# Tuning a minibinder against signal peptidase I

The covered surface of Lachnotalea glycerini signal peptidase I has three parts: an N-terminal strand, a helix rich in hydrophobic side chains, and a patch of strands and loops. A 93-residue minibinder meets them with a strand, two helices and a long loop. All structures and effects here are predicted by computation; nothing has been measured.

Target: MQDGRFDLDSSSAKDFMSFLFEKKKINKIKIIGKSMEPTIMKGEVVRFENDISNLKVGDIVLFFNKDHLTTHRICEIILNYNTKYYITRGDSENSGVEKIKEEIILGKVLL

Starting binder: GLEIEIYFYEDRVEVVVFYKNYRITLTLPMKKPKEGTGGVEVDPEELKEAIKDFMRLVIKKAERKVEEEGQKDFIEAFKEAFKEILKEFKEEQ

Structure prediction before any mutation:
Amino acid sequence: MQDGRFDLDSSSAKDFMSFLFEKKKINKIKIIGKSMEPTIMKGEVVRFENDISNLKVGDIVLFFNKDHLTTHRICEIILNYNTKYYITRGDSENSGVEKIKEEIILGKVLL
Amino acid sequence: GLEIEIYFYEDRVEVVVFYKNYRITLTLPMKKPKEGTGGVEVDPEELKEAIKDFMRLVIKKAERKVEEEGQKDFIEAFKEAFKEILKEFKEEQ
């Protein structure tokens, strides 16, 4: 038996997960956190689509932030020079806020 | 054949690929989802099937590297094939 190890960094892990979601048609996720309550309850399985060509404020997105998958709502879209940023937040009180680029967004949640 | 095992740890996910006489462990620096965040998870069986399909592509490309392109080490061919597939995907974005 021949053993090999292959450790991915965060960027490669993001690319791998993006490939799996897009090319292998992963289109359902289970919500583990409470940050989207009451819109999406903990334990709820939701569908999502990979097409992010028309993201707008109010859309709920799945993104890969360094070492975990997160689902939050776009609250603001900022264009700074030619770079577009999305401000995301959970629907529940005191949920965290992120400022993200499109490149880490894997898809849009379908309710 | 090809067999896949997935292990979920607190700070990483390990994917163990069994193919012929090879055992290749792929480590993703992914943390377990937490209730206090927007954490989500993919159905483990759906993830396993998606990963298995991906690894078939990697193995096919790796074998071609050994058979046709002069690579002598299948594990290195596997790593190269893996990286190339992701690079090509990223360039399509």

Each mutant is built on the incumbent, the best design so far, and compared with it.

## 1. P33→W

Binder loop residue P33 rests against target I32. The replacement makes predicted binding weaker. Tryptophan also reaches target G33, but binder E35 loses its backbone hydrogen bond to target K34, so the bulk may displace the loop.

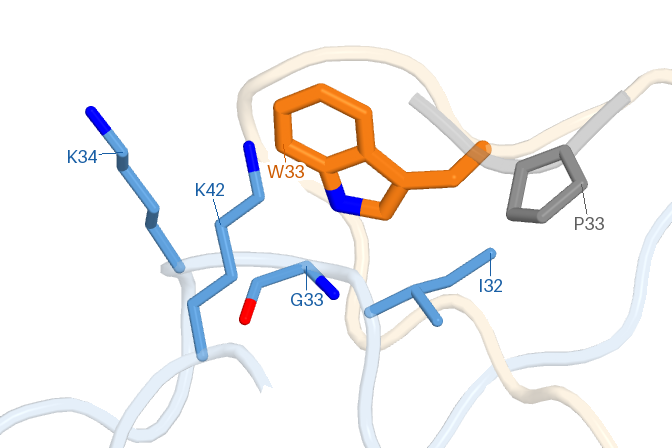
P33→W, old side chain gray and new orange, with target I32, G33 and K34 in blue. The close-ups each come from a single predicted structure, whose polar contacts are dashed; the discussion ignores those that don't recur across predictions.

## 2. F89→Q

F89, in the binder's second helix, lies against target S18, F19, E22 and K23. With glutamine, the complex is expected to form less readily. Only the F19 contact survives, suggesting that the broad ring covers this helix better.

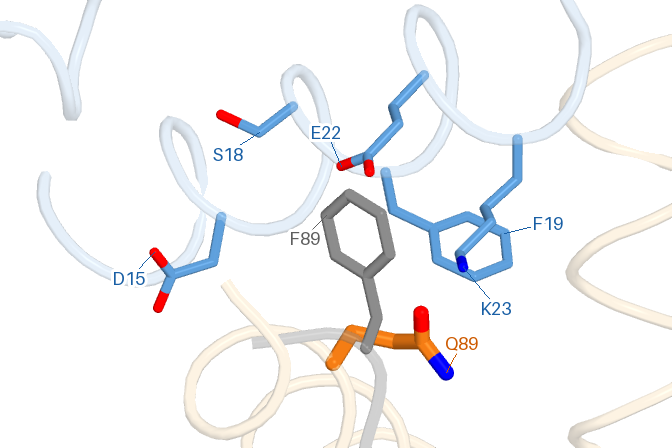
F89→Q with target S18, F19, E22 and K23.

## 3. M30→Q

Binder loop residue M30 touches target M17 and F64. The computed effect on binding is detrimental. Glutamine keeps only F64, and its amide probably suits this greasy patch poorly.

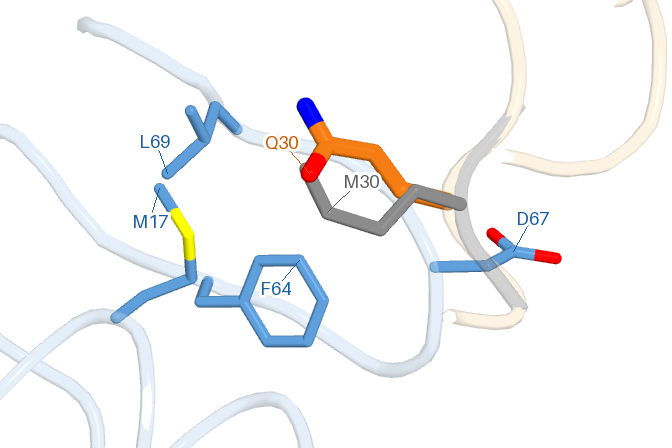
M30→Q near target M17 and F64.

## 4. E35→M + G39→M

In the binder loop, E35 forms a salt bridge with target K42 and a backbone bond with K34, while G39 bonds to the target backbone at I32 and G33. The prediction lists this pair as unfavorable. M39 keeps its bonds and gains packing against target I32 and H68, but M35 merely touches K42. Losing the polar links may be the cost, though neither replacement is isolated.

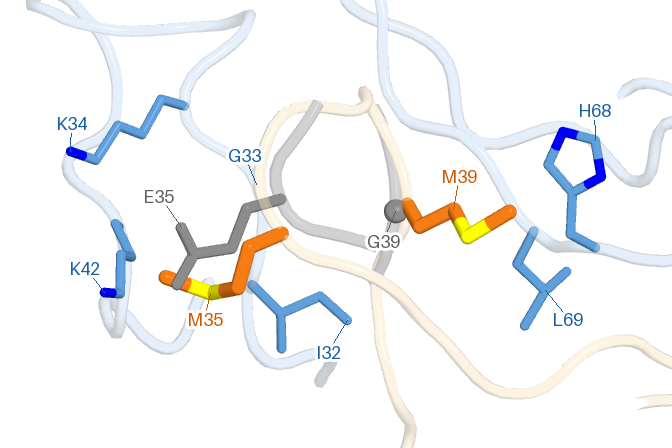
E35→M + G39→M with target I32, K34, K42 and H68.

## 5. L26→F + A50→I

Binder strand residue L26 contacts target F6, L8 and F16; A50, in the binder's first helix, meets target K24 and I26. Against the incumbent, modelled binding is judged worse. F26 retains its partners and I50 adds target L20, which binder F54 loses. Crowding from either replacement is plausible.

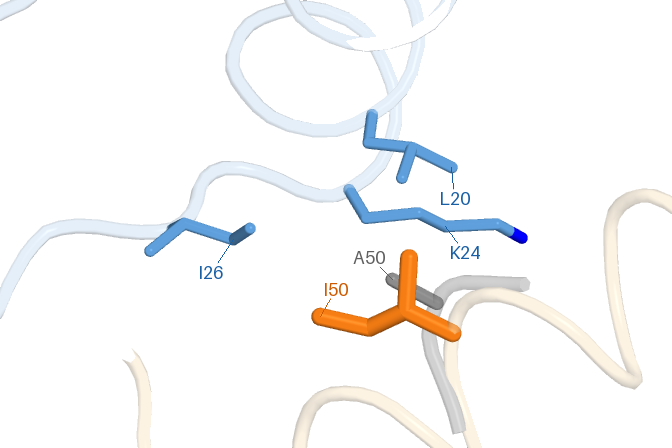
A50→I beside target L20, K24 and I26.

## 6. G38→A + K90→P

Binder loop residue G38 bonds to the backbone of target T71, and binder K90 pairs with target D15. These replacements make predicted binding weaker. Alanine adds target T70 and H72, whereas proline forfeits the salt bridge and may disturb the second helix. Their effects cannot be separated.

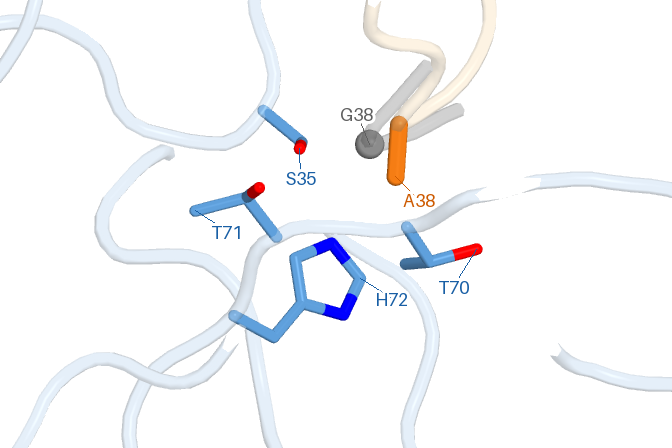
G38→A with target T70, T71 and H72.

## 7. L57→F

L57, in the binder's first helix, touches target F19. With phenylalanine, the complex is expected to form more readily, and this mutant becomes the incumbent. F57 has no consistent target contact, so direct packing does not explain the gain. Binder A50 now meets target L20, and binder D53 forms a salt bridge with target K24, perhaps because the helix settles differently.

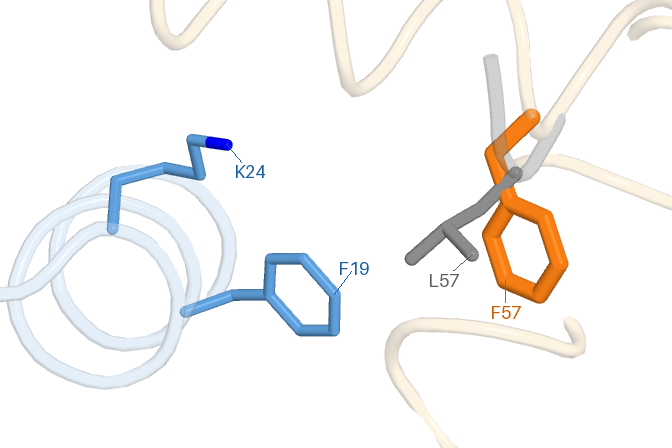
L57→F with target F19 and K24.

## 8. M30→K

Binder M30 still sits against target M17 and F64. The computed effect of lysine is strongly detrimental. Both contacts disappear, as does the backbone bond from binder K31 to target D67. As with glutamine, a polar tip seems ill suited here, and a charged one especially so.

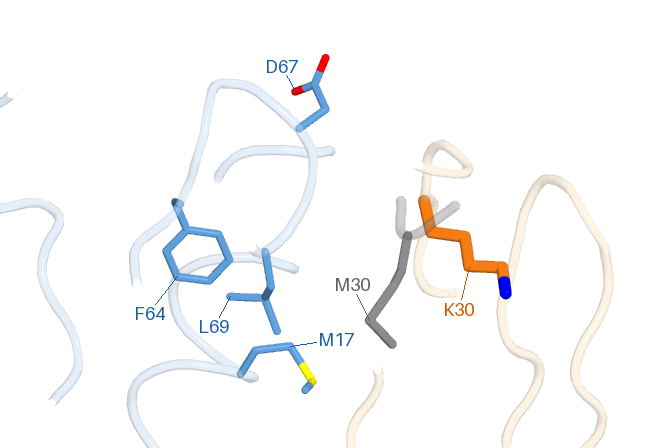
M30→K near target M17, F64 and D67.

## 9. L47→T

L47, in the binder's first helix, only grazes target M17 and L20. The prediction comes out unfavorable. Threonine brushes target I26 instead, while binder V40 and V42 lose target I31 and I26, respectively. Leucine may help support the loop.

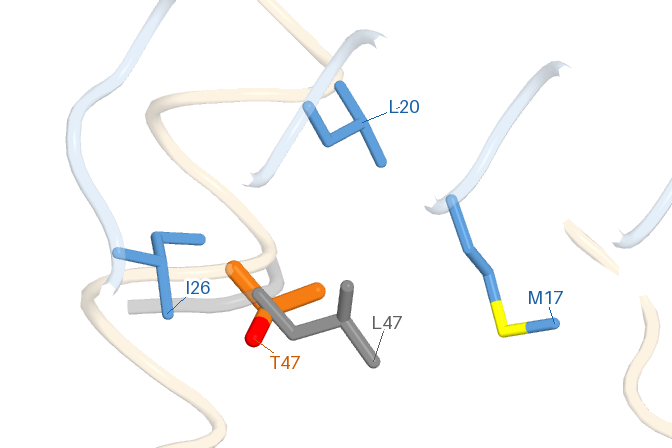
L47→T with target M17, L20 and I26.

## 10. Y22→N + E35→D

Binder strand residue Y22 leans on target Q2, and binder E35 engages target K34 and K42. Modelled binding is judged worse than the incumbent's. Aspartate preserves the backbone bond and salt bridge, but asparagine only skims target M1 and Q2. Reduced packing at either site could be responsible.

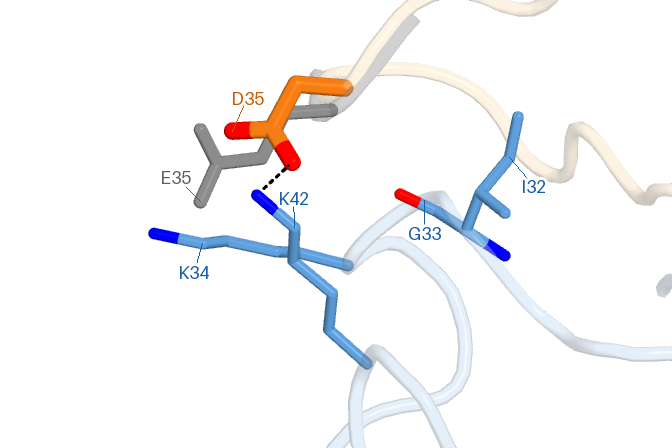
E35→D beside target K34 and K42.

## 11. G39→A + E92→Y

Binder G39 bonds to target I32 and G33, while E92, ending the binder's second helix, pairs with target K23. The combination makes predicted binding much weaker. Alanine keeps its backbone bonds; tyrosine finds no stable partner. The lost salt bridge, a less flexible loop, or both may matter.

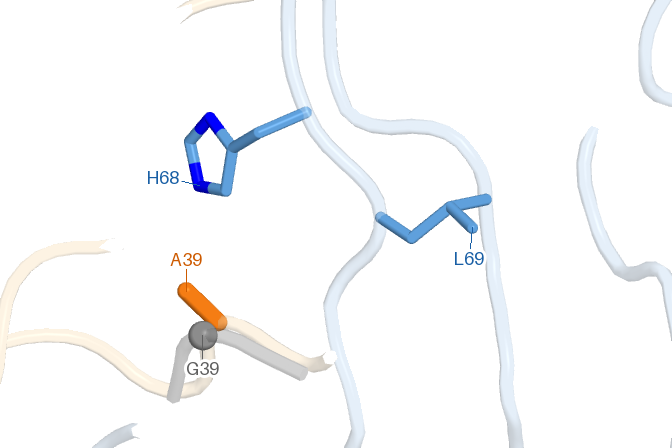
G39→A with target H68 and L69.

## 12. E35→D + V40→T

In the binder loop, E35 engages target K34 and K42, and V40 nestles among target I29, I31 and L69. The mutant complex is expected to form about as readily, so the incumbent stays. D35 keeps the salt bridge but loses the backbone bond. T40 trades target I31 for L62 and hydrogen-bonds to L69 and T71, so gains and losses may cancel.

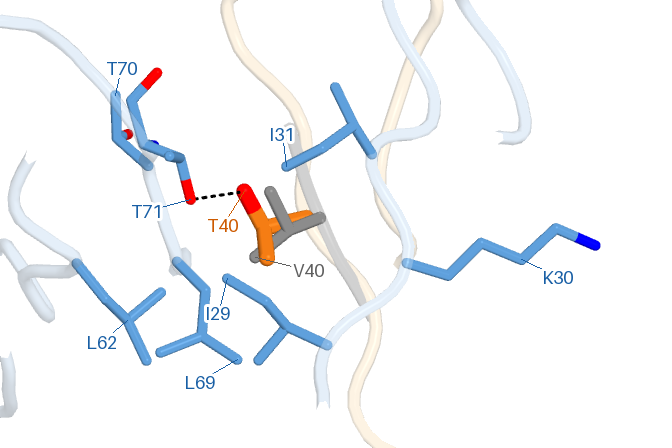
V40→T among target I29, I31, L62, L69 and T71.

## 13. G38→I + L47→F

The backbone of binder G38 bonds to target S35 and T71; binder L47 lightly brushes target M17 and L20. The prediction is strongly unfavorable. Both new side chains pack more extensively, but I38 loses both hydrogen bonds. A branched residue may distort the loop, although F47 could share the blame.

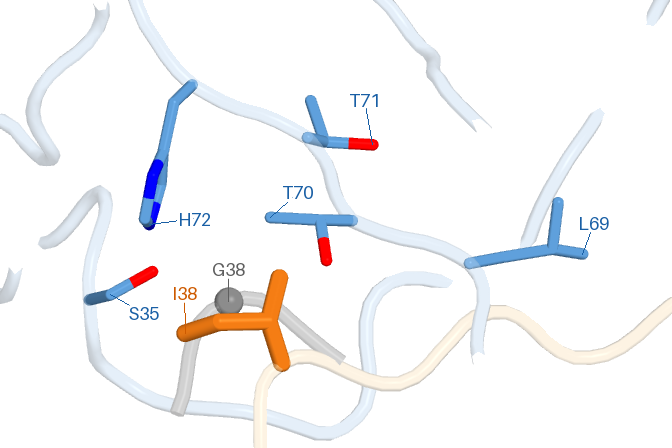
G38→I with target S35, T70, T71 and H72.

## 14. M55→L

M55, in the binder's first helix, just reaches target F16. Compared with the incumbent, modelled binding is worse. Leucine makes no lasting contact and the interface is otherwise unchanged, leaving the result largely unexplained.

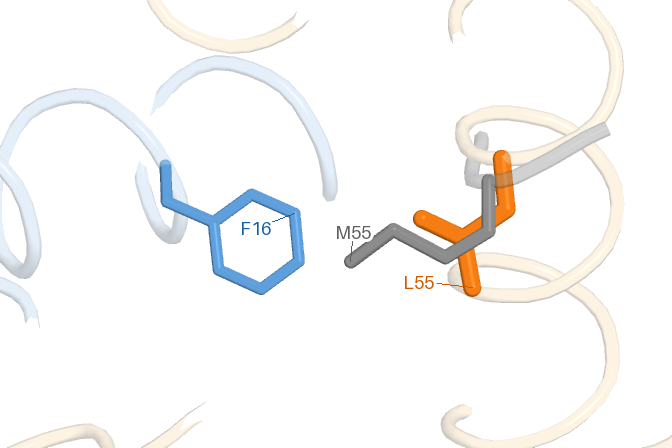
M55→L near target F16.

## 15. K31→R

Binder loop residue K31 holds target D67 through packing, a backbone bond and a salt bridge. Arginine makes predicted binding weaker. The salt bridge disappears despite the conserved charge, suggesting that lysine's geometry fits better.

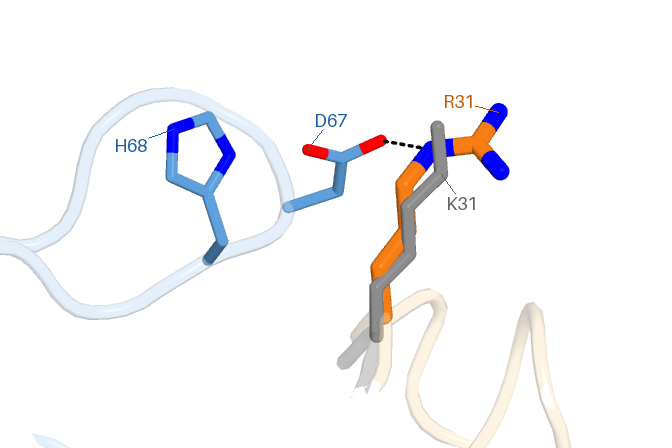
K31→R beside target D67 and H68.

## 16. F89→R

Binder F89 covers target S18, F19, E22 and K23. With arginine, the complex is expected to form far less readily. R89 keeps F19 and forms a salt bridge with E22, but binder L86 loses target F19. Like glutamine, arginine apparently cannot replace the ring's packing.

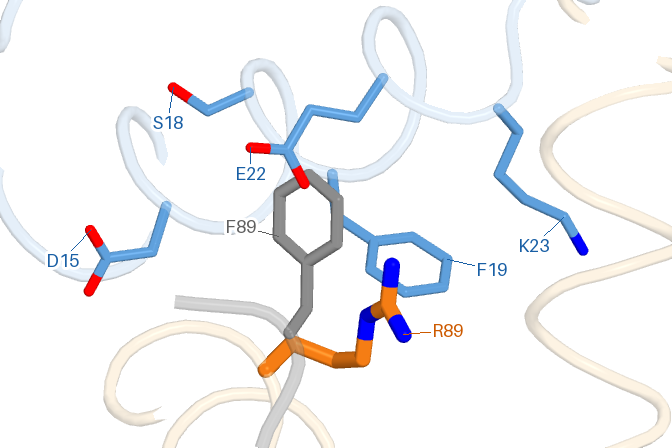
F89→R with target S18, F19, E22 and K23.

## 17. V40→Q + F54→H

Binder V40 contacts target I29, I31 and L69; F54, in the binder's first helix, meets target F16, F19 and L20. The computed effect is detrimental. Glutamine only grazes target I32 and L69, while histidine swaps target L20 for K24. Both bring polarity to hydrophobic sites, so either may contribute.

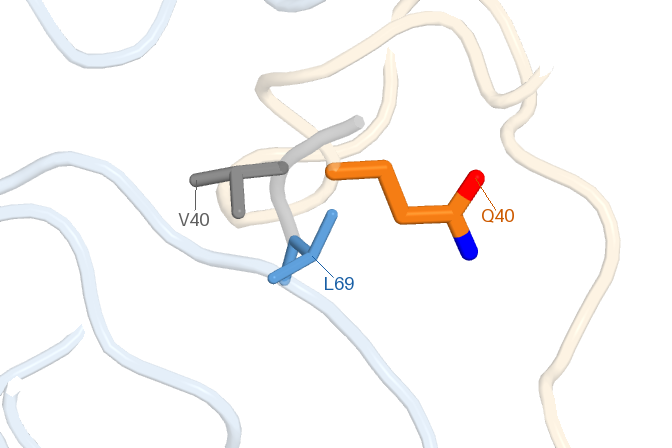
V40→Q near target L69, with the old binder overlaid on the new pose.

## 18. T25→I + L28→F

On the binder strand, T25 makes backbone bonds with target G4 and F6, and L28 touches target A13 and F16. The computed effect is favorable, and both replacements are kept. I25 preserves the strand pairing, while F28 additionally reaches target L8. The ring may fill space between the target's strand and helix, but neither replacement is tested alone.

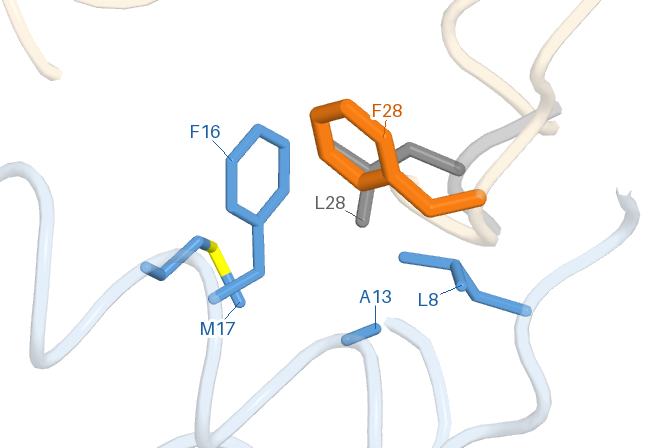
L28→F with target L8, A13, F16 and M17.

## What the target wants

The best design carries T25→I + L28→F + L57→F and is predicted to bind far better than the start, with a confidently modelled interface.

Final binder: GLEIEIYFYEDRVEVVVFYKNYRIILTFPMKKPKEGTGGVEVDPEELKEAIKDFMRFVIKKAERKVEEEGQKDFIEAFKEAFKEILKEFKEEQ

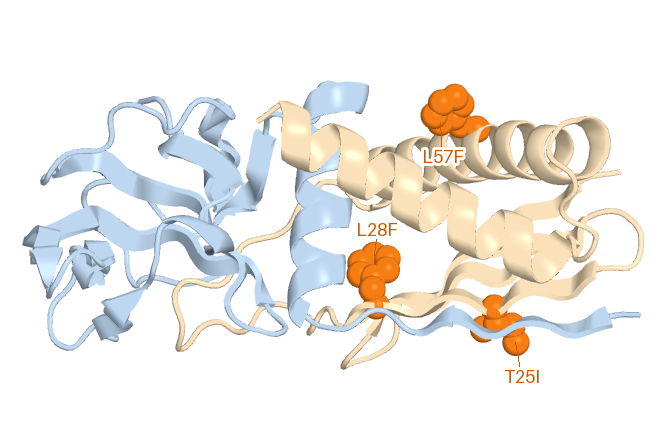
The final complex, with the target pale blue, the binder pale orange and the changed side chains as orange spheres.

The predictions favor a binder strand whose backbone, at positions 23, 25 and 27, pairs with the target's N-terminal strand. Beside it, binder phenylalanines 28, 54, 82 and 89 cover the target helix around F16 and F19. Binder I25 and F28 are supported as a pair, and F57 appears to help indirectly.

In the binder loop, the predictions favor hydrophobic methionine at 30, proline at 33, glycines at 38 and 39, and a compact branched residue at 40, though the evidence for the last three comes from paired replacements. Binder K31, E35 and K90 supply charges complementary to target D67, K42 and D15, respectively.

They disfavor polar or charged replacements at binder positions 30 and 89, added bulk in the loop, and even modest changes at 31, 47 and 55. Extra contacts are a poor guide when they come at the cost of backbone hydrogen bonds or existing salt bridges.